Client: What is the chemical problem at this site?

Consultant: The surface is mostly helical, and it mixes oily and aromatic side chains with charges of both signs. A binder has to cover the oily part without burying polar groups that lack partners, and it has to set its own charges beside opposite ones. The target is the type VII secretion protein EssB/YukC from Bacillus, part of a machinery that exports proteins across the cell membrane. The binder is a nanobody, a single antibody domain that makes contact through its CDR loops.

Client: Here are the two chains, each numbered sequentially from its first residue.
Target sequence: MQTDPQYFLFWIHIGQGNSKEALDIARVLGDDRYIFTALVAYRNEIQNDDSLSAEEKQKQLDPIIKEMAKYEEKETTETSTNDSSD
Starting binder: QVQLQESGGGLVQAGGSLRLSCAASERTFSSHTMGWFRQGPGKEREFAAAISRSGGSTYYADSVKGRFTISRDNDKNTVYLQMNSLKPDDTAVYYCAAQPGRFLMAMTFPNVVEYWGQGTQVTVSS

Here is the predicted structure of the unmutated complex.
Amino acid sequence: MQTDPQYFLFWIHIGQGNSKEALDIARVLGDDRYIFTALVAYRNEIQNDDSLSAEEKQKQLDPIIKEMAKYEEKETTETSTNDSSD
Amino acid sequence: QVQLQESGGGLVQAGGSLRLSCAASERTFSSHTMGWFRQGPGKEREFAAAISRSGGSTYYADSVKGRFTISRDNDKNTVYLQMNSLKPDDTAVYYCAAQPGRFLMAMTFPNVVEYWGQGTQVTVSS
């Protein structure tokens, strides 16, 4: 984010539509906010991929949605009284 | 399935004001950072404003800072964009956007938006 150049690289990949690469960076950084953000981008990338059949999309989306649900539960529990911003 | 519904667009003279509204479902509104994007003629969709789930934090594109104010009413599940001192360059389709999670700056990237509204046209005549 402010001091680690990997935070800048993360946002470059997000902006370029390289959601898998952004997710890899977020996992190395170990920051749940970045991991969740990358998972949202990756889900959107798969959902918008016109080269995939509905069956192929669902197969690829299932693990992404399952992982997102873990972070959604964590977000709700930890932040029910406060929002983060930057 | 419509998650976000914009209203309040229209034709306005330069220097005028408009207030856009975006109604959301209670589930979407309570769990999402909300924002506005716009797409002018021949341009790419660009970020305009974002507001945190609580409304305690906001973030604006430089092109609208000081003229636009985003707000939310959690009792009405509605986000607003107050647009003052409008310029012809503000002419665009304005889209309400919802991004899951709490990371306000992520709203600046359209590819992390989960739900988009259908858009409302704002036309600023010179």

Consultant: One caution applies throughout: the structures are models, and every effect on binding is a computed estimate, not a laboratory measurement. The starting binder is the first reference, and a variant replaces it only if it is predicted to be an improvement.

Client: Start in CDR3 with M105N + N111D. What do the old residues do?

Consultant: Binder M105 only grazes target D86. Binder N111 does more: its side chain hydrogen-bonds to the backbone of target I14, and its own backbone bonds to target N44. The variant is predicted to bind far more weakly, so the reference stays. No reliable pose comes out, so the new contacts can't be read. One plausible factor is the negative charge that D111 brings to a spot held by a neutral side chain, but the two replacements aren't separated.

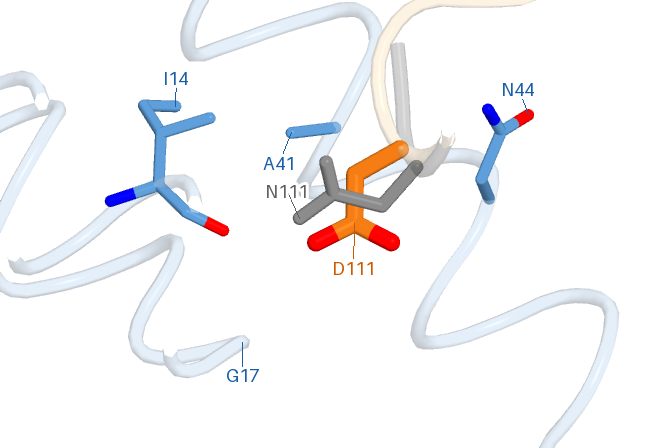
N111D in close-up, with the old side chain gray, the new one orange and target residues I14, G17, A41 and N44 blue. Throughout, dashed lines are the polar contacts of just the one model drawn; only those that persist from model to model count as bonds in the text.

Client: Next, S52R + F109V, which pairs CDR2 with CDR3.

Consultant: Binder S52 touches target D83 and hydrogen-bonds to it, while binder F109 lies against target W11, I14 and G15. Together the replacements are predicted to diminish binding, and the reference is kept. The model again gives no trustworthy placement for either new side chain. V109 offers less surface than F109 and no aromatic ring, which may matter beside W11, though R52 could equally be involved.

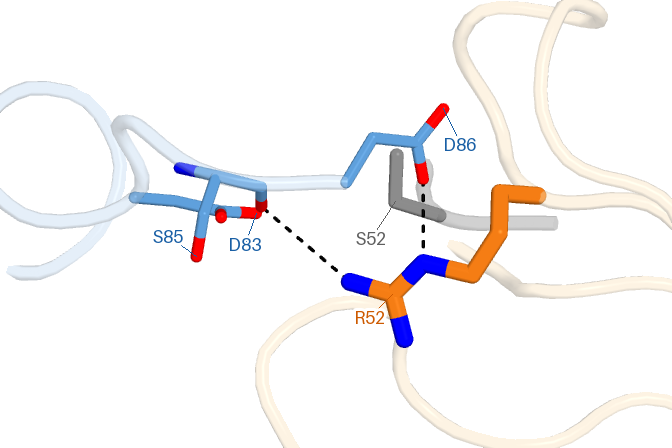
S52R in close-up, with target residues D83, S85 and D86.

Client: What about R102E, a full reversal of charge?

Consultant: Binder R102 packs against target E75 and forms a salt bridge with it, so the replacement gives up a visible attraction. Even so, the variant is predicted to bind more tightly, and E102 is carried into the new reference. The binder shifts in the model. E102 now sits lightly against target R33, an opposite charge, which may be part of the benefit. The backbone of binder E114 gains a hydrogen bond to target R43, although its side chain lies near the like-charged E72. The shift also has a cost: S52 loses its contacts with D83, and the backbone of R53 loses its hydrogen bond there.

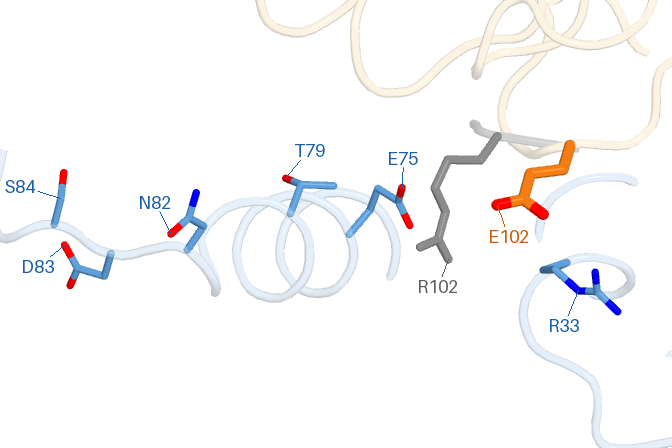
R102E in close-up, with target residues R33, E75, T79, N82, D83 and S84.

Client: On that new reference, consider F103Y + E114V.

Consultant: Binder F103 packs on target W11, R33 and Y34. Binder E114 lies against F36 and V40, with its backbone bonded to R43 and its acid near E72. This variant scores below the reference and is not adopted. Y103 keeps all three of its neighbors and adds a hydrogen bond to Y34, while V114 keeps only V40. The loss of contacts around 114 may outweigh the added bond, but the pose also moves, and neither replacement is tested alone.

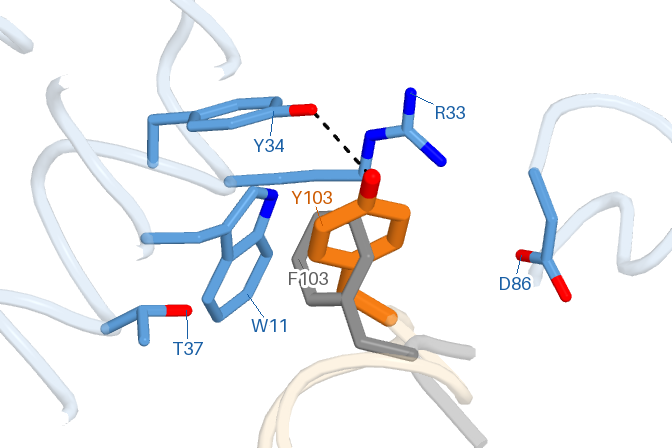
F103Y in close-up, with target residues W11, R33, Y34, T37 and D86.

Client: And T28I, over in CDR1?

Consultant: Binder T28 has no steady contact with the target. The replacement is predicted to be harmless, with no real change in binding, so the reference stands. I28 finds no steady contact either, which fits a position outside the interface.

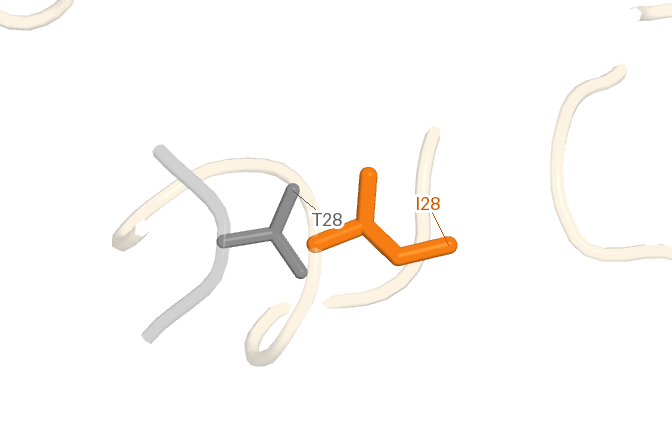
T28I in close-up, with no target residue near enough to be drawn.

Client: Then Y115Q, at the far end of CDR3?

Consultant: Binder Y115 also lacks a steady target contact. Predicted binding is essentially level with the reference, which is kept. Q115 makes no lasting contact, so exchanging an aromatic side chain for a polar one seems to matter little here.

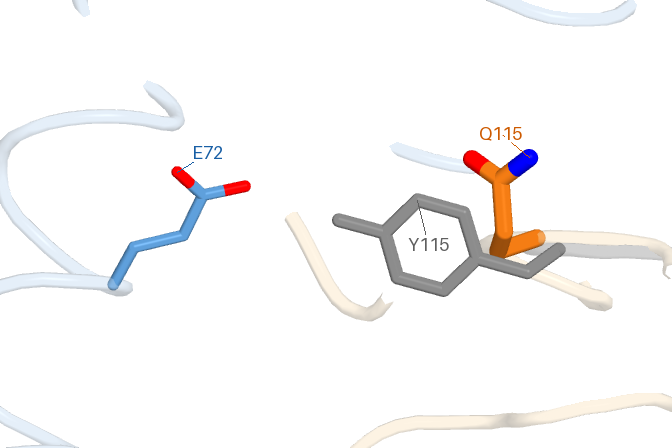
Y115Q in close-up, with target residue E72.

Client: Now H32S + V113A.

Consultant: Binder H32, in CDR1, has no steady contact. Binder V113 contributes a hydrogen bond from its backbone to target N44. The pair is predicted to be harmful, and the reference is unchanged. The contacts don't explain why: A113 keeps the backbone bond, and E102 even gains a salt bridge with R33. Nor can the loss be assigned to one of the two positions.

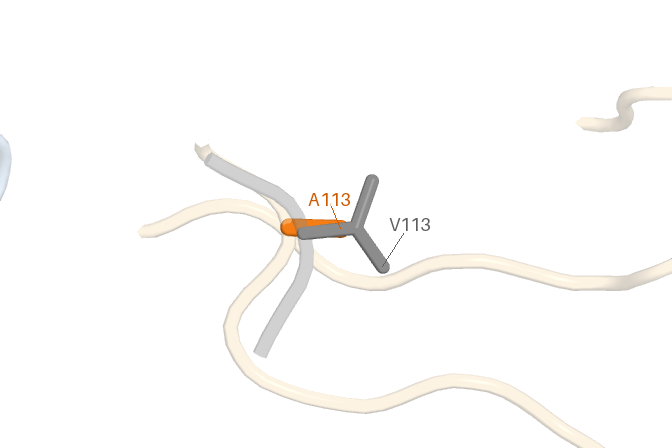
V113A in close-up, with no target residue near enough to be drawn.

Client: How does F109Y do, with an aromatic ring still in place?

Consultant: Binder F109 rests on target W11, I14 and G15. The variant comes out about even with the reference, so nothing is carried forward. Y109 touches the same three residues, and E102 pairs with R33 in this model too. Keeping the aromatic ring probably preserves most of what this position offers.

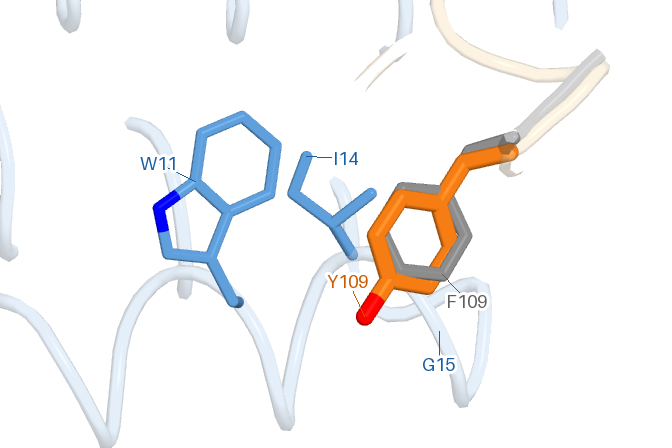
F109Y in close-up, with target residues W11, I14 and G15.

Client: Try E102H + F109S.

Consultant: Binder E102 lightly touches target R33, and F109 covers W11, I14 and G15. Predicted binding is again about equal to the reference, which remains in place. The route there is different, because the pose shifts. H102 packs on E75 and E78, and S109 only brushes I14. Meanwhile M105 reaches W11, A106 reaches T37, and E114 packs on R43 but loses its backbone bond. The new contacts may make up for the lost aromatic surface, so this result doesn't show that serine alone would be tolerated at 109.

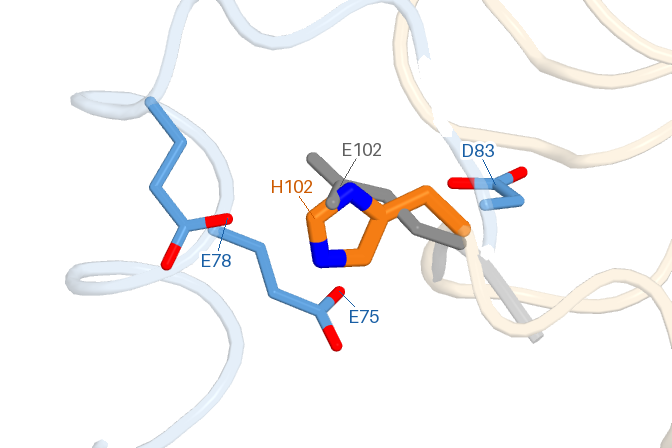
E102H in close-up, with target residues E75, E78 and D83.

Client: What if the small A106 becomes larger, as A106I?

Consultant: Binder A106 packs on target W11. The replacement is predicted to be harmless, neither strengthening nor weakening binding noticeably, and the reference is retained. I106 has no steady contact of its own, but neighboring M105 now packs on W11. One oily contact may simply stand in for another.

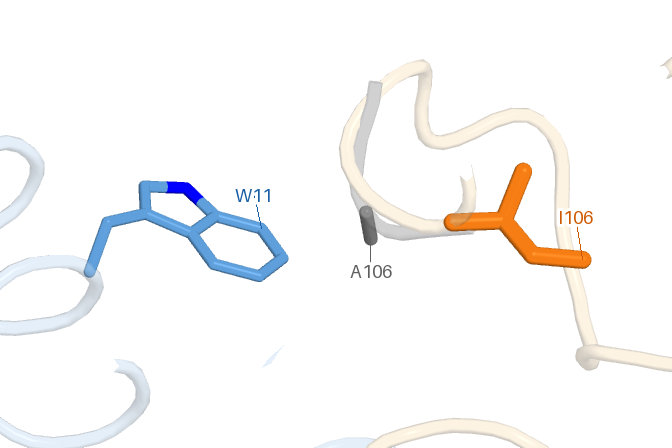
A106I in close-up, with target residue W11.

Client: Next is T33D + V113Y.

Consultant: Binder T33, in CDR1, has no steady target contact, and V113 supplies its backbone hydrogen bond to target N44. This variant scores above the reference, so D33 and Y113 both go forward. D33 still touches nothing steadily, and Y113 keeps the same backbone bond. The one listed gain is M105 packing on W11, which may help by covering more oily surface. The contacts don't show which replacement matters.

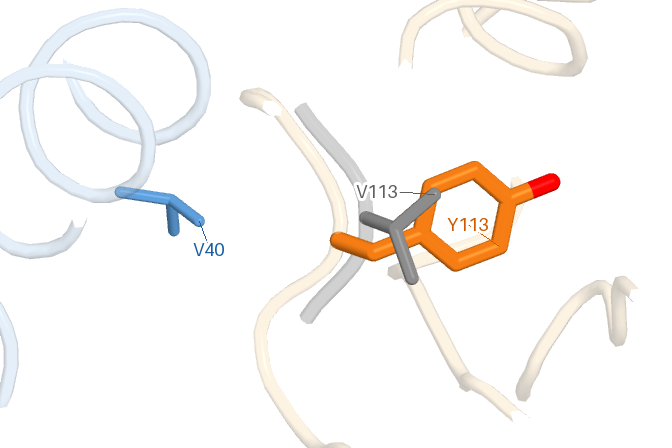
V113Y in close-up, with target residue V40.

Client: With those two in place, consider T108A + P110A.

Consultant: Binder T108 has no steady contact, and P110 barely reaches target N44. The trimmed variant is predicted to bind about as well as the reference, which stays. A108 remains free of the target and A110 still just grazes N44, consistent with two positions that carry little of the interface.

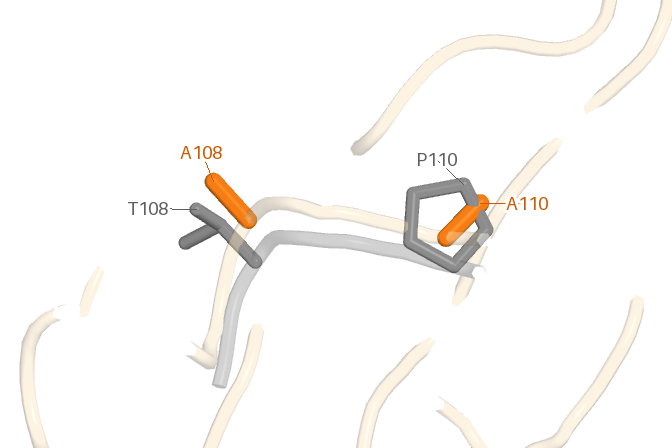
T108A and P110A in close-up, with no target residue near enough to be drawn.

Client: And R53K + F109N?

Consultant: Binder R53 has no steady contact in the current pose, while F109 packs on target W11, I14 and G15. The pair is predicted to bind more weakly, so the reference holds. K53 also makes no steady contact. N109 only skims I14 and G15, A106 loses W11, and the side chain of N111 loses its bond to the I14 backbone. A small polar side chain probably covers this oily patch poorly, though R53K was changed at the same time.

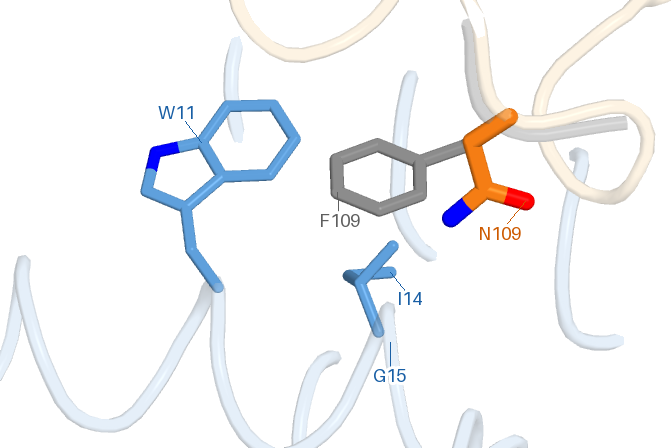
F109N in close-up, with target residues W11, I14 and G15.

Client: Take N111R, on its own this time.

Consultant: Binder N111 bonds through its side chain to the backbone of target I14, and through its backbone to N44. The replacement is predicted to diminish binding and is not kept. Yet R111 preserves both hydrogen bonds and adds packing on I14 and G17, so the listed contacts don't account for the loss. The larger, charged side chain may carry a cost that they don't show.

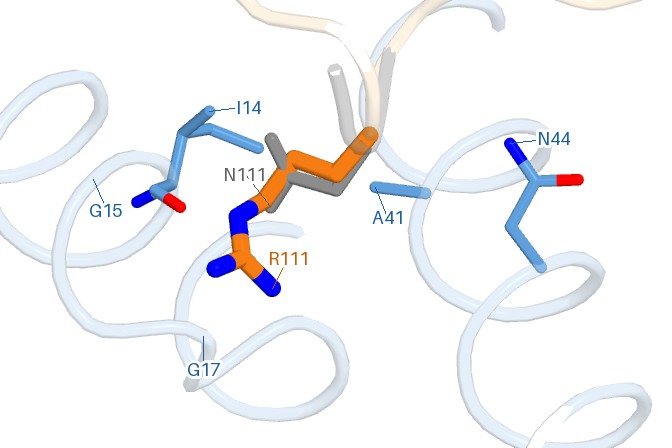
N111R in close-up, with target residues I14, G15, G17, A41 and N44.

Client: What about E102R + M105F?

Consultant: Binder E102 now packs on target R33, and M105 packs on W11. The variant is predicted to be harmful, and the reference is unchanged. R102 touches R33, F36 and E75 and forms a salt bridge with E75, while F105 has no steady contact. Placing a positive charge against R33 may offset the attraction to E75, but the lost M105 contact could matter as well.

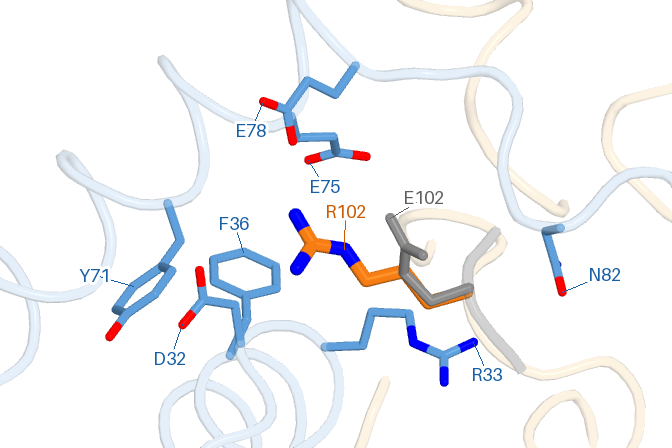
E102R in close-up, with target residues D32, R33, F36, Y71, E75, E78 and N82.

Client: Now M107I + P110H.

Consultant: Binder M107 has no steady contact, and P110 barely touches target N44. Together the replacements are predicted to boost binding, so I107 and H110 join the reference. The contacts offer no explanation: I107 still lacks a steady partner, and H110 only grazes N44. Credit can't be divided between them.

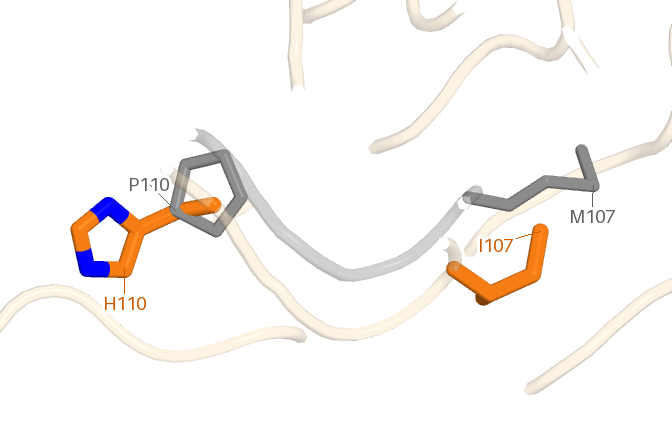
M107I and P110H in close-up, with no target residue near enough to be drawn.

Client: From there, H110L + V112I.

Consultant: Binder H110 grazes target N44, and V112 packs on I14 and T37. The variant is predicted to bind far more weakly and is set aside. L110 and I112 keep those same contacts, while F109 loses its packing on G15. The bulkier I112 may disturb a close fit, but H110L could also contribute.

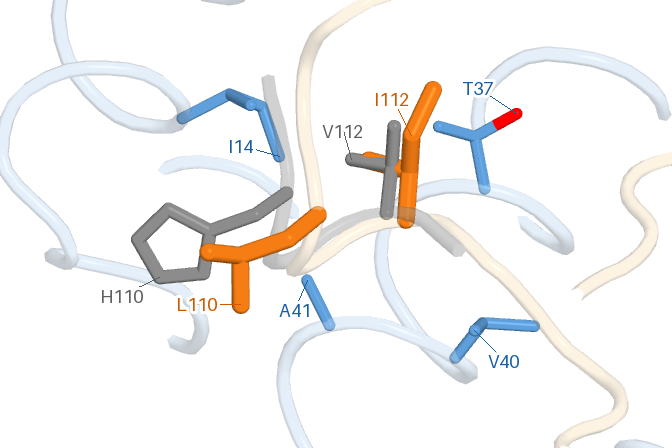
H110L and V112I in close-up, with target residues I14, T37, V40 and A41.

Client: And F109T + V112Y?

Consultant: Binder F109 packs on target W11, I14 and G15, and V112 on I14 and T37. This variant scores far below the reference, which is kept. The model finds no dependable pose, so no new contacts can be described. T109 removes an aromatic ring while Y112 adds one, and either change in size could upset the fit.

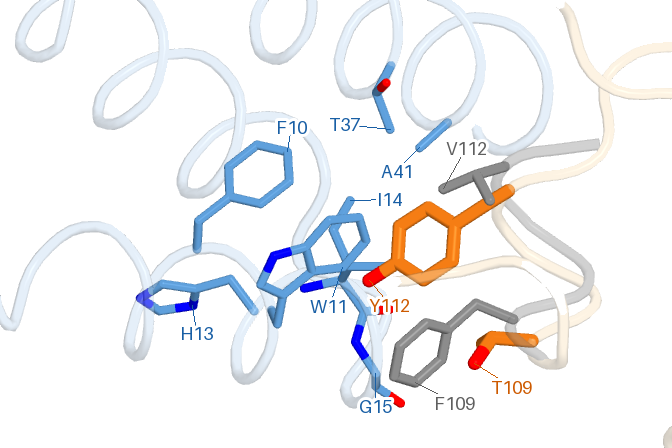
F109T and V112Y in close-up, with target residues F10, W11, H13, I14, G15, T37 and A41.

Client: That was the last variant. Which design comes out best?

Consultant: The one carrying T33D, R102E, M107I, P110H and V113Y. It is predicted to bind far more tightly than the starting binder, and its modelled pose is a confident one.
Best design: QVQLQESGGGLVQAGGSLRLSCAASERTFSSHDMGWFRQGPGKEREFAAAISRSGGSTYYADSVKGRFTISRDNDKNTVYLQMNSLKPDDTAVYYCAAQPGEFLMAITFHNVYEYWGQGTQVTVSS

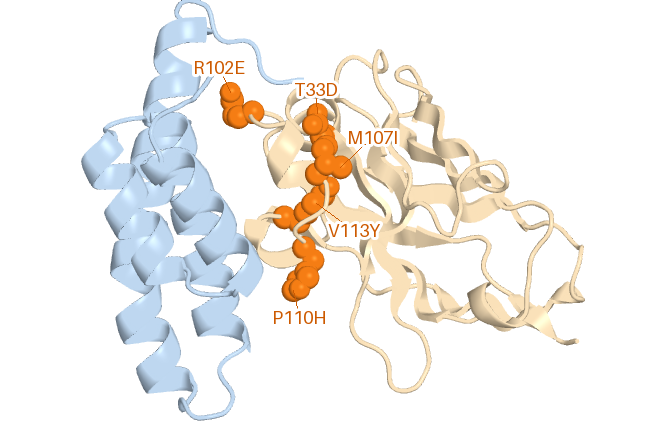
The whole modelled complex, with the target pale blue, the binder pale orange and the side chains that differ from the start shown as orange spheres.

Client: So what does this target want from a binder?

Consultant: The predictions favor an interface carried by CDR3. Binder F103 covers target W11, R33 and Y34, and F109 covers W11, I14 and G15. At 109 an aromatic side chain looks safest: tyrosine holds level, while valine, asparagine and threonine all appear in weaker pairs. Serine breaks even only alongside E102H and a shifted pose. At 103, tyrosine was tried only together with E114V, so its own effect is open.

Client: And the charged and polar positions?

Consultant: An acid at 102 is favored, next to target R33. Reversing the original arginine there is the clearest single gain, and arginine returns only in a weaker pair. At 111, keep the neutral asparagine, whose side chain bonds to the I14 backbone: arginine alone is predicted to weaken binding, and aspartate appears in a much weaker pair. E114 is worth keeping for its contacts with F36 and V40 and its backbone bond to R43, although its nearness to E72 isn't ideal and its replacement was never isolated.

Client: What about the remaining positions?

Consultant: Keep the compact valine at 112, against I14 and T37, since both larger side chains tried there belong to much weaker pairs. Methionine at 105 usefully meets W11, and both pairs that replace it do worse. Position 106 accepts alanine or isoleucine. Y113 comes with a gain and A113 with a loss, but each had a partner, and the backbone bond to N44 is present every time. Positions 28 and 115 look free to vary. The benefits that came with D33, I107 and H110 are real only within the predictions and have no clear contact behind them, so they are the first to recheck. Above all, avoid stripping the aromatic cover from W11, adding charge at 111 or adding bulk at 112.